# Antibody swaps against a Saccharibacteria HIT domain protein

The target is a HIT domain-containing protein from Candidatus Saccharibacteria.

Target sequence: MDTRRPNGIGKKYEKYAKNKKHEGEDYNFYDRAMLDNSVIEKFEHFVLVENLFPYQIWDGFEAEKHLLLIPKRFTDTISNFSPAEREEYFEILSKYEAQGFSIYARAAQNVRKTVKHQHTHLIIPNYNRRVHLLFNVTNKILWWRNFSK

Starting antibody Fv, numbered sequentially along each chain: VH: DVQLQESGPSLVKPSQTLSLTCSVTGDSITDYYWSWIRKFPGNRLEYMGYVASDGRTLYNPSLKSRISITRDTSKNQYYLDLNSVTTEDTATYYCANLALNYWGQGTLVTVSA VL: DIVLTQSPATLSVTPGNSVSLSCRASQSIGNRLHWYQQKSHESPRLLIKFASQRLSGIPSRFSGSGSGTDFTLSINSVETEDFGMYFCQQSIRMIPTFGGGTKLEIK

Here is the predicted structure of the unmutated complex.
Amino acid sequence: MDTRRPNGIGKKYEKYAKNKKHEGEDYNFYDRAMLDNSVIEKFEHFVLVENLFPYQIWDGFEAEKHLLLIPKRFTDTISNFSPAEREEYFEILSKYEAQGFSIYARAAQNVRKTVKHQHTHLIIPNYNRRVHLLFNVTNKILWWRNFSK
Amino acid sequence: DVQLQESGPSLVKPSQTLSLTCSVTGDSITDYYWSWIRKFPGNRLEYMGYVASDGRTLYNPSLKSRISITRDTSKNQYYLDLNSVTTEDTATYYCANLALNYWGQGTLVTVSA
Amino acid sequence: DIVLTQSPATLSVTPGNSVSLSCRASQSIGNRLHWYQQKSHESPRLLIKFASQRLSGIPSRFSGSGSGTDFTLSINSVETEDFGMYFCQQSIRMIPTFGGGTKLEIK
Repeated sequence: MDTRRPNGIGKKYEKYAKNKKHEGEDYNFYDRAMLDNSVIEKFEHFVLVENLFPYQIWDGFEAEKHLLLIPKRFTDTISNFSPAEREEYFEILSKYEAQGFSIYARAAQNVRKTVKHQHTHLIIPNYNRRVHLLFNVTNKILWWRNFSK
Repeated sequence: DVQLQESGPSLVKPSQTLSLTCSVTGDSITDYYWSWIRKFPGNRLEYMGYVASDGRTLYNPSLKSRISITRDTSKNQYYLDLNSVTTEDTATYYCANLALNYWGQGTLVTVSA
Repeated sequence: DIVLTQSPATLSVTPGNSVSLSCRASQSIGNRLHWYQQKSHESPRLLIKFASQRLSGIPSRFSGSGSGTDFTLSINSVETEDFGMYFCQQSIRMIPTFGGGTKLEIK
């Protein structure tokens, strides 16, 4: 159950992830982004893309924007970045942090990491739209927004 | 505007290698992905593969080890080599970008003894 | 492989009438279905991307609809310049496949 992607988005992502597995373990997230025309900004070593399967909930609030920063070169961890890649990575992160984006990347060992190609989540929650998750007796997610601002 | 133009032989004998060139004008090929597609007699289209901006390739499994797509950024060209051709490889060959919205005009290649 | 089945194989129409062309995928491809026109001795021309997004410069009489497995290209009030072959193409896989085509011809 994907508590960050309620409302059926998790099921759509599962179908998408199944298709990437059919193309083998060498799945290149940059190649898919180029094919899908989801790139919104290109850098020398990275691309910034809109997440096709955004989180709806982040830190107990509705997510407002959800971007992915993806290295052009296939690699699985940030420790494998070249010196030039590391420099540009921090420049981009600093630019987007200054705009209010929170930064998140899953470790290679994280069992929830479904795409091996390194990618960094950039997320802005809407701090005026708090979300509470409520489960019913059938384990379906029911969630509520707090509109008392 | 980006324009693509195929060139190469129109006749190739069985067992030989079919070699085609795609010349790209209007932009550098360096930062983009480039494809080869073919159309058989009877209007069946087959995607053959691409070469990525960093030189990596992805090929249609139906072509297995017969296909090679390469590029020369200094000439702004990319290439198709298809080994060990048979009469079943007779088709019109197109170069195109990855998204398949820019196509060359196509070149007919006949494989015949 | 994802098989795209186009129907009908041939569609005869008098100019001014409207037509619909069908493309059915062997499994769900979401909205990753694209439509091409190919006239004699020309290269394919992309008309519709992502099931319903008409490219710039494509006449408004062309429209696309559908998602999942069933997709339709509609041509409202066919013009003489519209005759030719029409292909659908999926991009859910990195190696795409094409439908067998529908020939649109004058009745």

All structures and binding effects are model predictions, and experiments might show otherwise.

## Heavy L98I and light N31Q

Heavy L98I with light N31Q is predicted to strengthen binding, and this variant becomes the incumbent. In CDR-H3, isoleucine covers the same hydrophobic target residues as leucine, M34 and L35. Light position 31 makes no lasting contact in either form. Elsewhere, heavy D31 gains a backbone hydrogen bond to target K42, heavy A99 meets target N37, and light R32 rests against target R32. These gains suggest a closer overall fit, though neither swap can be credited alone.

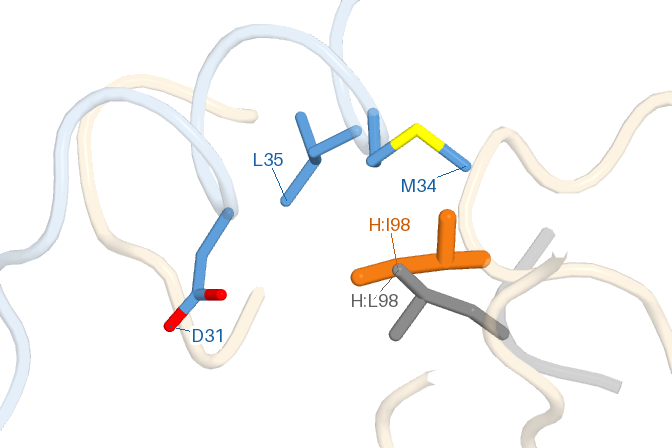
Heavy L98I is shown with the old side chain in gray, the new in orange, and target D31, M34 and L35 in blue. Dashes in these pictures mark polar contacts in a single prediction; a bond that most other predictions lack is treated as absent in the text.

## Heavy Y33M and heavy R56L

Combining heavy Y33M and heavy R56L is predicted to weaken binding greatly, so the incumbent stays. Heavy Y33, in CDR-H1, lies against target Y30, D31 and M34 and hydrogen-bonds to that aspartate, while heavy R56, in CDR-H2, forms a salt bridge with it. The variant cannot be placed reliably, but its nonpolar replacements plausibly deprive target D31 of polar partners.

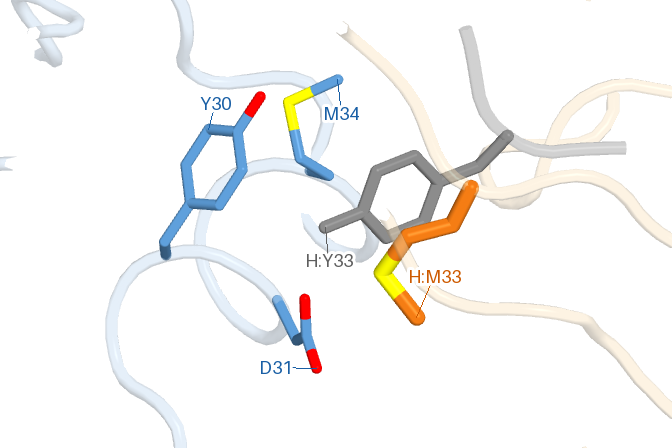
Heavy Y33M is shown with target Y30, D31 and M34.

## Heavy R56H and heavy I98L

Heavy R56H with the reversion heavy I98L sharply weakens predicted binding, and neither is kept. Histidine reduces the salt bridge with target D31 to a hydrogen bond. Leucine still touches target M34 and L35, but heavy A99 loses target N37. A shorter, mostly neutral histidine may be a poor substitute for arginine, although the reversion could also contribute.

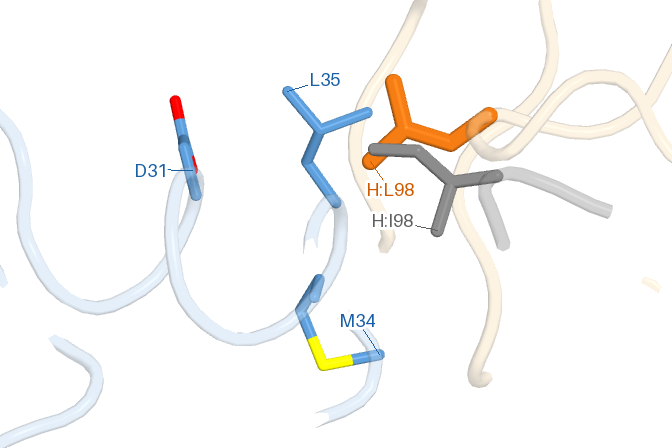
Heavy I98L is shown with target D31, M34 and L35.

## Heavy I98Y and light Q31L

Predicted binding is essentially unchanged by heavy I98Y and light Q31L, and the incumbent remains. Tyrosine keeps the contacts with target M34 and L35, while light position 31 stays unengaged. Heavy Y32 gains a hydrogen bond to target K42, light S91 reaches target L35, and light M94 trades target L35 for Y27. The interface appears to accommodate the ring without net benefit.

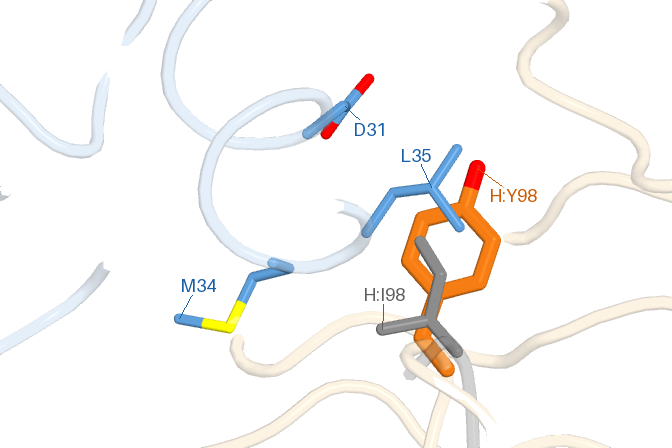
Heavy I98Y appears beside target D31, M34 and L35.

## Heavy R56Y and heavy A99L

The variant carrying heavy R56Y and heavy A99L is predicted to weaken binding severely and is dropped. In the incumbent, heavy R56 pairs with target D31 and heavy A99 touches target N37. No dependable complex emerges for the variant, so lost charge pairing and crowding by leucine remain only possible explanations.

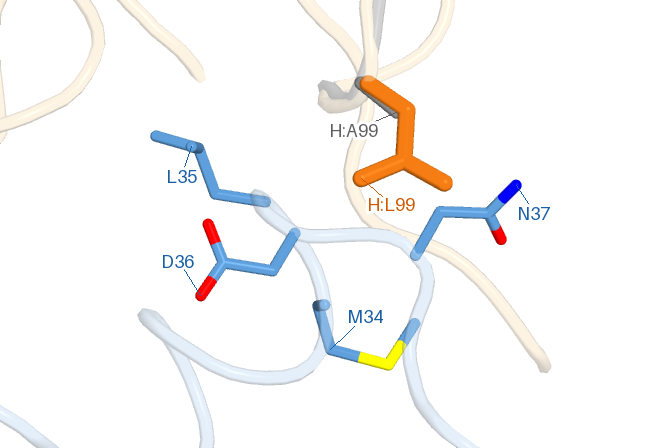
Heavy A99L is overlaid on the earlier design's pose, with target M34, L35, D36 and N37.

## Heavy Y32D and light S91T

Together, heavy Y32D and light S91T are predicted to strengthen binding, and both enter the incumbent. Heavy Y32 only grazes target M34 and K42, whereas aspartate settles against M34. In CDR-L3, threonine preserves serine's backbone hydrogen bond to target R32 and adds contact with target L35. Its extra methyl group plausibly suits that leucine, but the effects of the swaps are not separated.

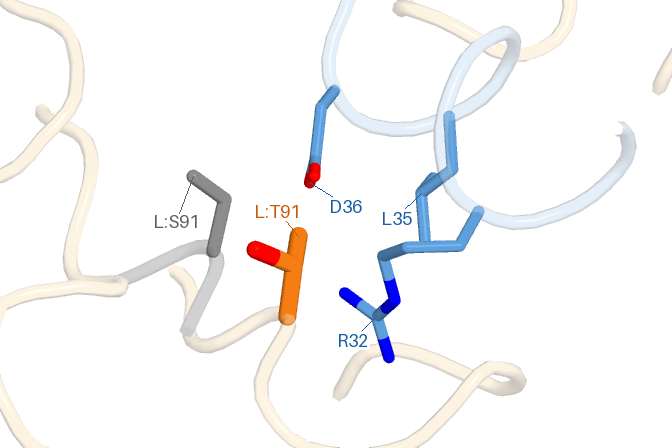
Light S91T is shown with target R32, L35 and D36.

## Heavy D31Y and light F50Y

Heavy D31Y plus light F50Y weakens modelled binding, leaving the incumbent in place. Heavy position 31 exchanges its backbone hydrogen bond to target K42 for packing. In CDR-L2, light Y50 retains contact with target D36 and L52 and adds a hydrogen bond to the D36 backbone. Heavy D32 gains a salt bridge to target K42, while heavy S53 loses its hydrogen bond to target Y30. This mixture does not clearly explain the decline.

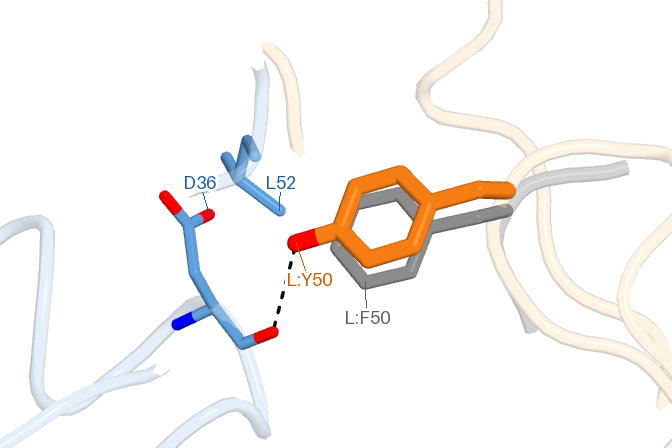
Light F50Y is shown with target D36 and L52.

## Heavy D32W and heavy S53Y

Binding is predicted to weaken with heavy D32W and heavy S53Y, so both are discarded. Tryptophan touches target K42 as well as M34, and heavy D31 gains a salt bridge to that lysine. In CDR-H2, heavy position 53 gives up its hydrogen bond to target Y30 and instead leans on target Y30 and K72. The added aromatic surface may not repay the lost polar contact.

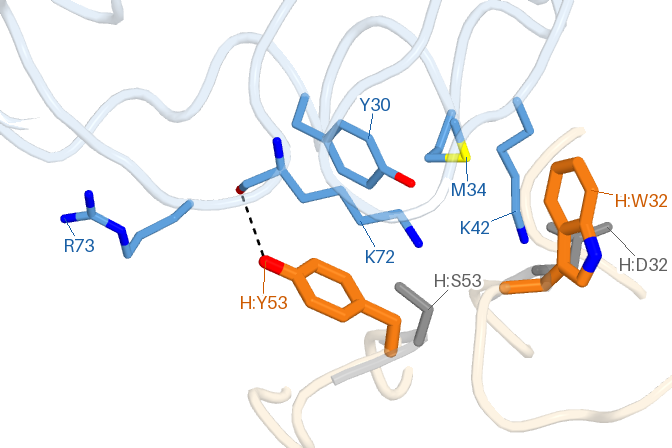
Heavy D32W and heavy S53Y appear with target Y30, M34, K42, K72 and R73.

## Heavy S53N and light R32Y

Heavy S53N with light R32Y leaves predicted binding about level, and the incumbent is retained. Asparagine keeps the hydrogen bond to target Y30 and adds packing there. In CDR-L1, tyrosine keeps contact with target Y16 and R32 and reaches target F53, but forfeits the hydrogen bond to target Y16 and the salt bridge to target D36. Removing a positive charge from beside target R32 may help offset those losses.

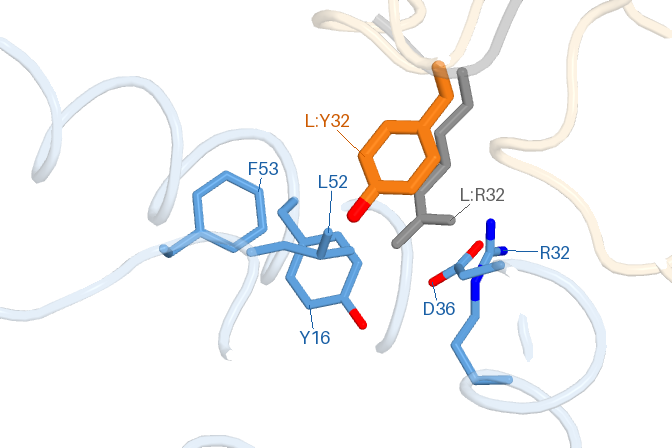
Light R32Y is shown with target Y16, R32, D36, L52 and F53.

## Heavy Y33H and heavy N101L

The pairing of heavy Y33H and heavy N101L is predicted to strengthen binding and becomes the incumbent. Histidine's smaller ring preserves the contacts with target Y30, D31 and M34, including the hydrogen bond to the aspartate. In CDR-H3, leucine rests against target N37, which asparagine hardly reaches. Heavy Y50 also gains packing against target D31. A closer fit at either site could account for the gain.

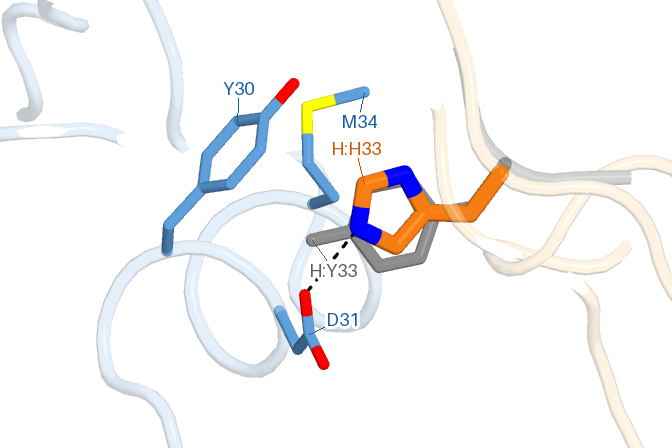
Heavy Y33H is shown with target Y30, D31 and M34.

## Heavy Y50F and heavy S53M

Heavy Y50F and heavy S53M jointly weaken predicted binding and are not carried forward. Phenylalanine still touches target D31, and methionine lies against target Y30 and M34, but the hydrogen bonds to target D31 and Y30 disappear. Those hydroxyl contacts seem to outweigh a new backbone hydrogen bond from light S28 to target N19 and a new salt bridge from light R93 to target E23.

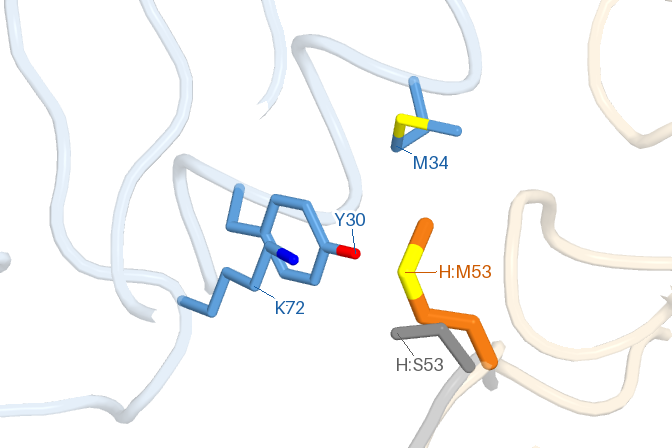
Heavy S53M appears with target Y30, M34 and K72.

## Heavy S53F and heavy I98Y

With heavy S53F and heavy I98Y, binding is predicted to weaken greatly, and the incumbent stands. Phenylalanine contacts target Y30 and K72 without serine's hydrogen bond, while tyrosine still covers target M34 and L35. Heavy H33 loses target M34, and heavy Y50 disengages from target D31. Since heavy I98Y also occurs in an earlier neutral variant, the disruption may reflect heavy S53F, the combined bulk or the changed surroundings.

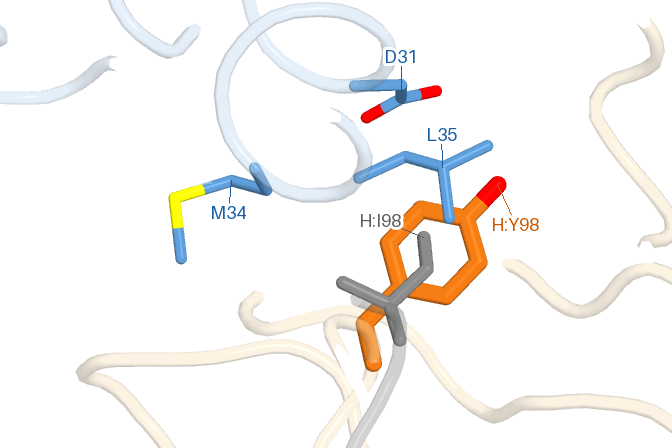
Heavy I98Y is shown with target D31, M34 and L35.

## Heavy Y50D and light R32K

Heavy Y50D with light R32K is predicted to weaken binding, and the variant is set aside. Aspartate abandons tyrosine's hydrogen bond and packing with target D31 for a salt bridge to target R4. Lysine keeps the salt bridge to target D36 and remains near the like charge of target R32, without packing against it. Light R93 loses target E23. An acid at heavy position 50 is plausibly a poor neighbor for target D31.

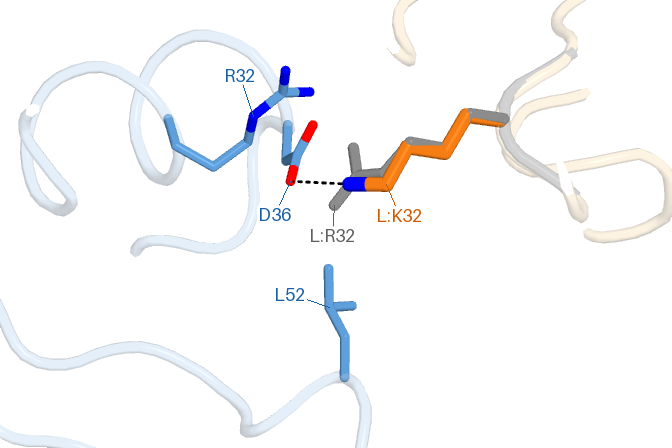
Light R32K is shown with target R32, D36 and L52, with the old binder overlaid on the new pose.

## Heavy R56D and light M94D

Heavy R56D and light M94D weaken predicted binding by a wide margin, so the incumbent holds. Heavy R56 pairs with target D31, and light M94 nestles against target D31, R32 and L35. The variant's placement is too uncertain to assign contacts, but both swaps would bring negative charge toward target D31, making repulsion a reasonable inference.

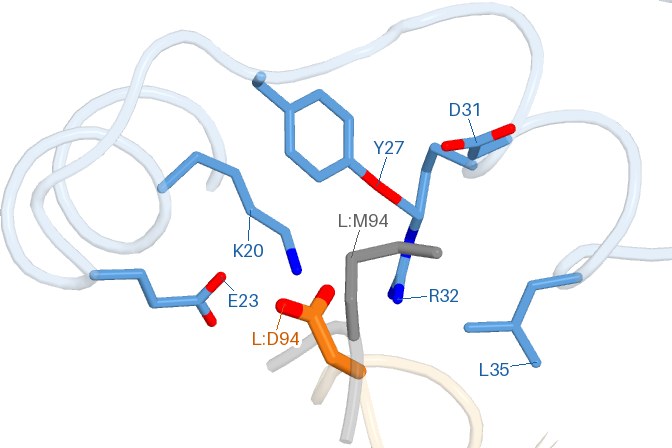
Light M94D is shown with target K20, E23, Y27, D31, R32 and L35.

## The resulting design

The best design carries heavy Y32D, Y33H, L98I and N101L with light N31Q and S91T. Together these swaps are predicted to strengthen binding greatly over the start.

Final sequence: VH: DVQLQESGPSLVKPSQTLSLTCSVTGDSITDDHWSWIRKFPGNRLEYMGYVASDGRTLYNPSLKSRISITRDTSKNQYYLDLNSVTTEDTATYYCANIALLYWGQGTLVTVSA VL: DIVLTQSPATLSVTPGNSVSLSCRASQSIGQRLHWYQQKSHESPRLLIKFASQRLSGIPSRFSGSGSGTDFTLSINSVETEDFGMYFCQQTIRMIPTFGGGTKLEIK

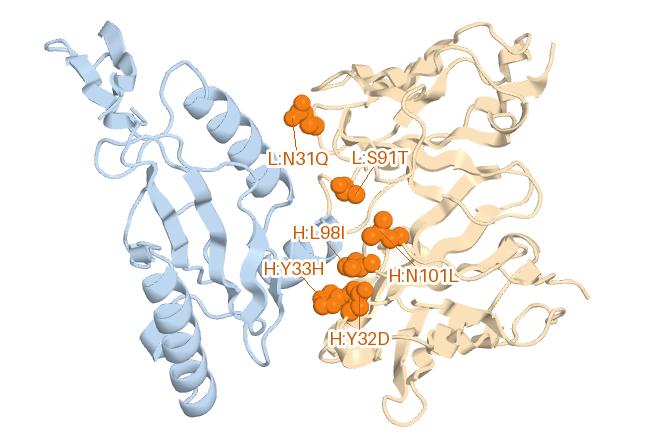
The whole final complex shows the target in pale blue and the binder in pale orange, with side chains that differ from the start as orange spheres.

## What the target favors

The predictions favor surrounding target D31 with complementary partners: a positive heavy R56 and hydrogen-bonding rings at heavy H33 and Y50. Every variant replacing heavy R56 fares far worse, although each includes another swap. Heavy position 53 appears to suit a small polar residue, serine or asparagine, that hydrogen-bonds to target Y30.

Nonpolar packing completes this core. Heavy I98 covers target M34 and L35, light T91 and M94 also meet that leucine, and heavy A99 and L101 contact target N37. Light T91 and I92 hold target R32 through backbone hydrogen bonds. Light R32 pairs with target D36, but that salt bridge appears replaceable.

The predictions argue against removing the charge at heavy 56, losing the tyrosine hydroxyl at heavy 50, placing bulky side chains at heavy 53, or introducing acids beside target D31. Added contacts help most plausibly when the existing polar network stays intact.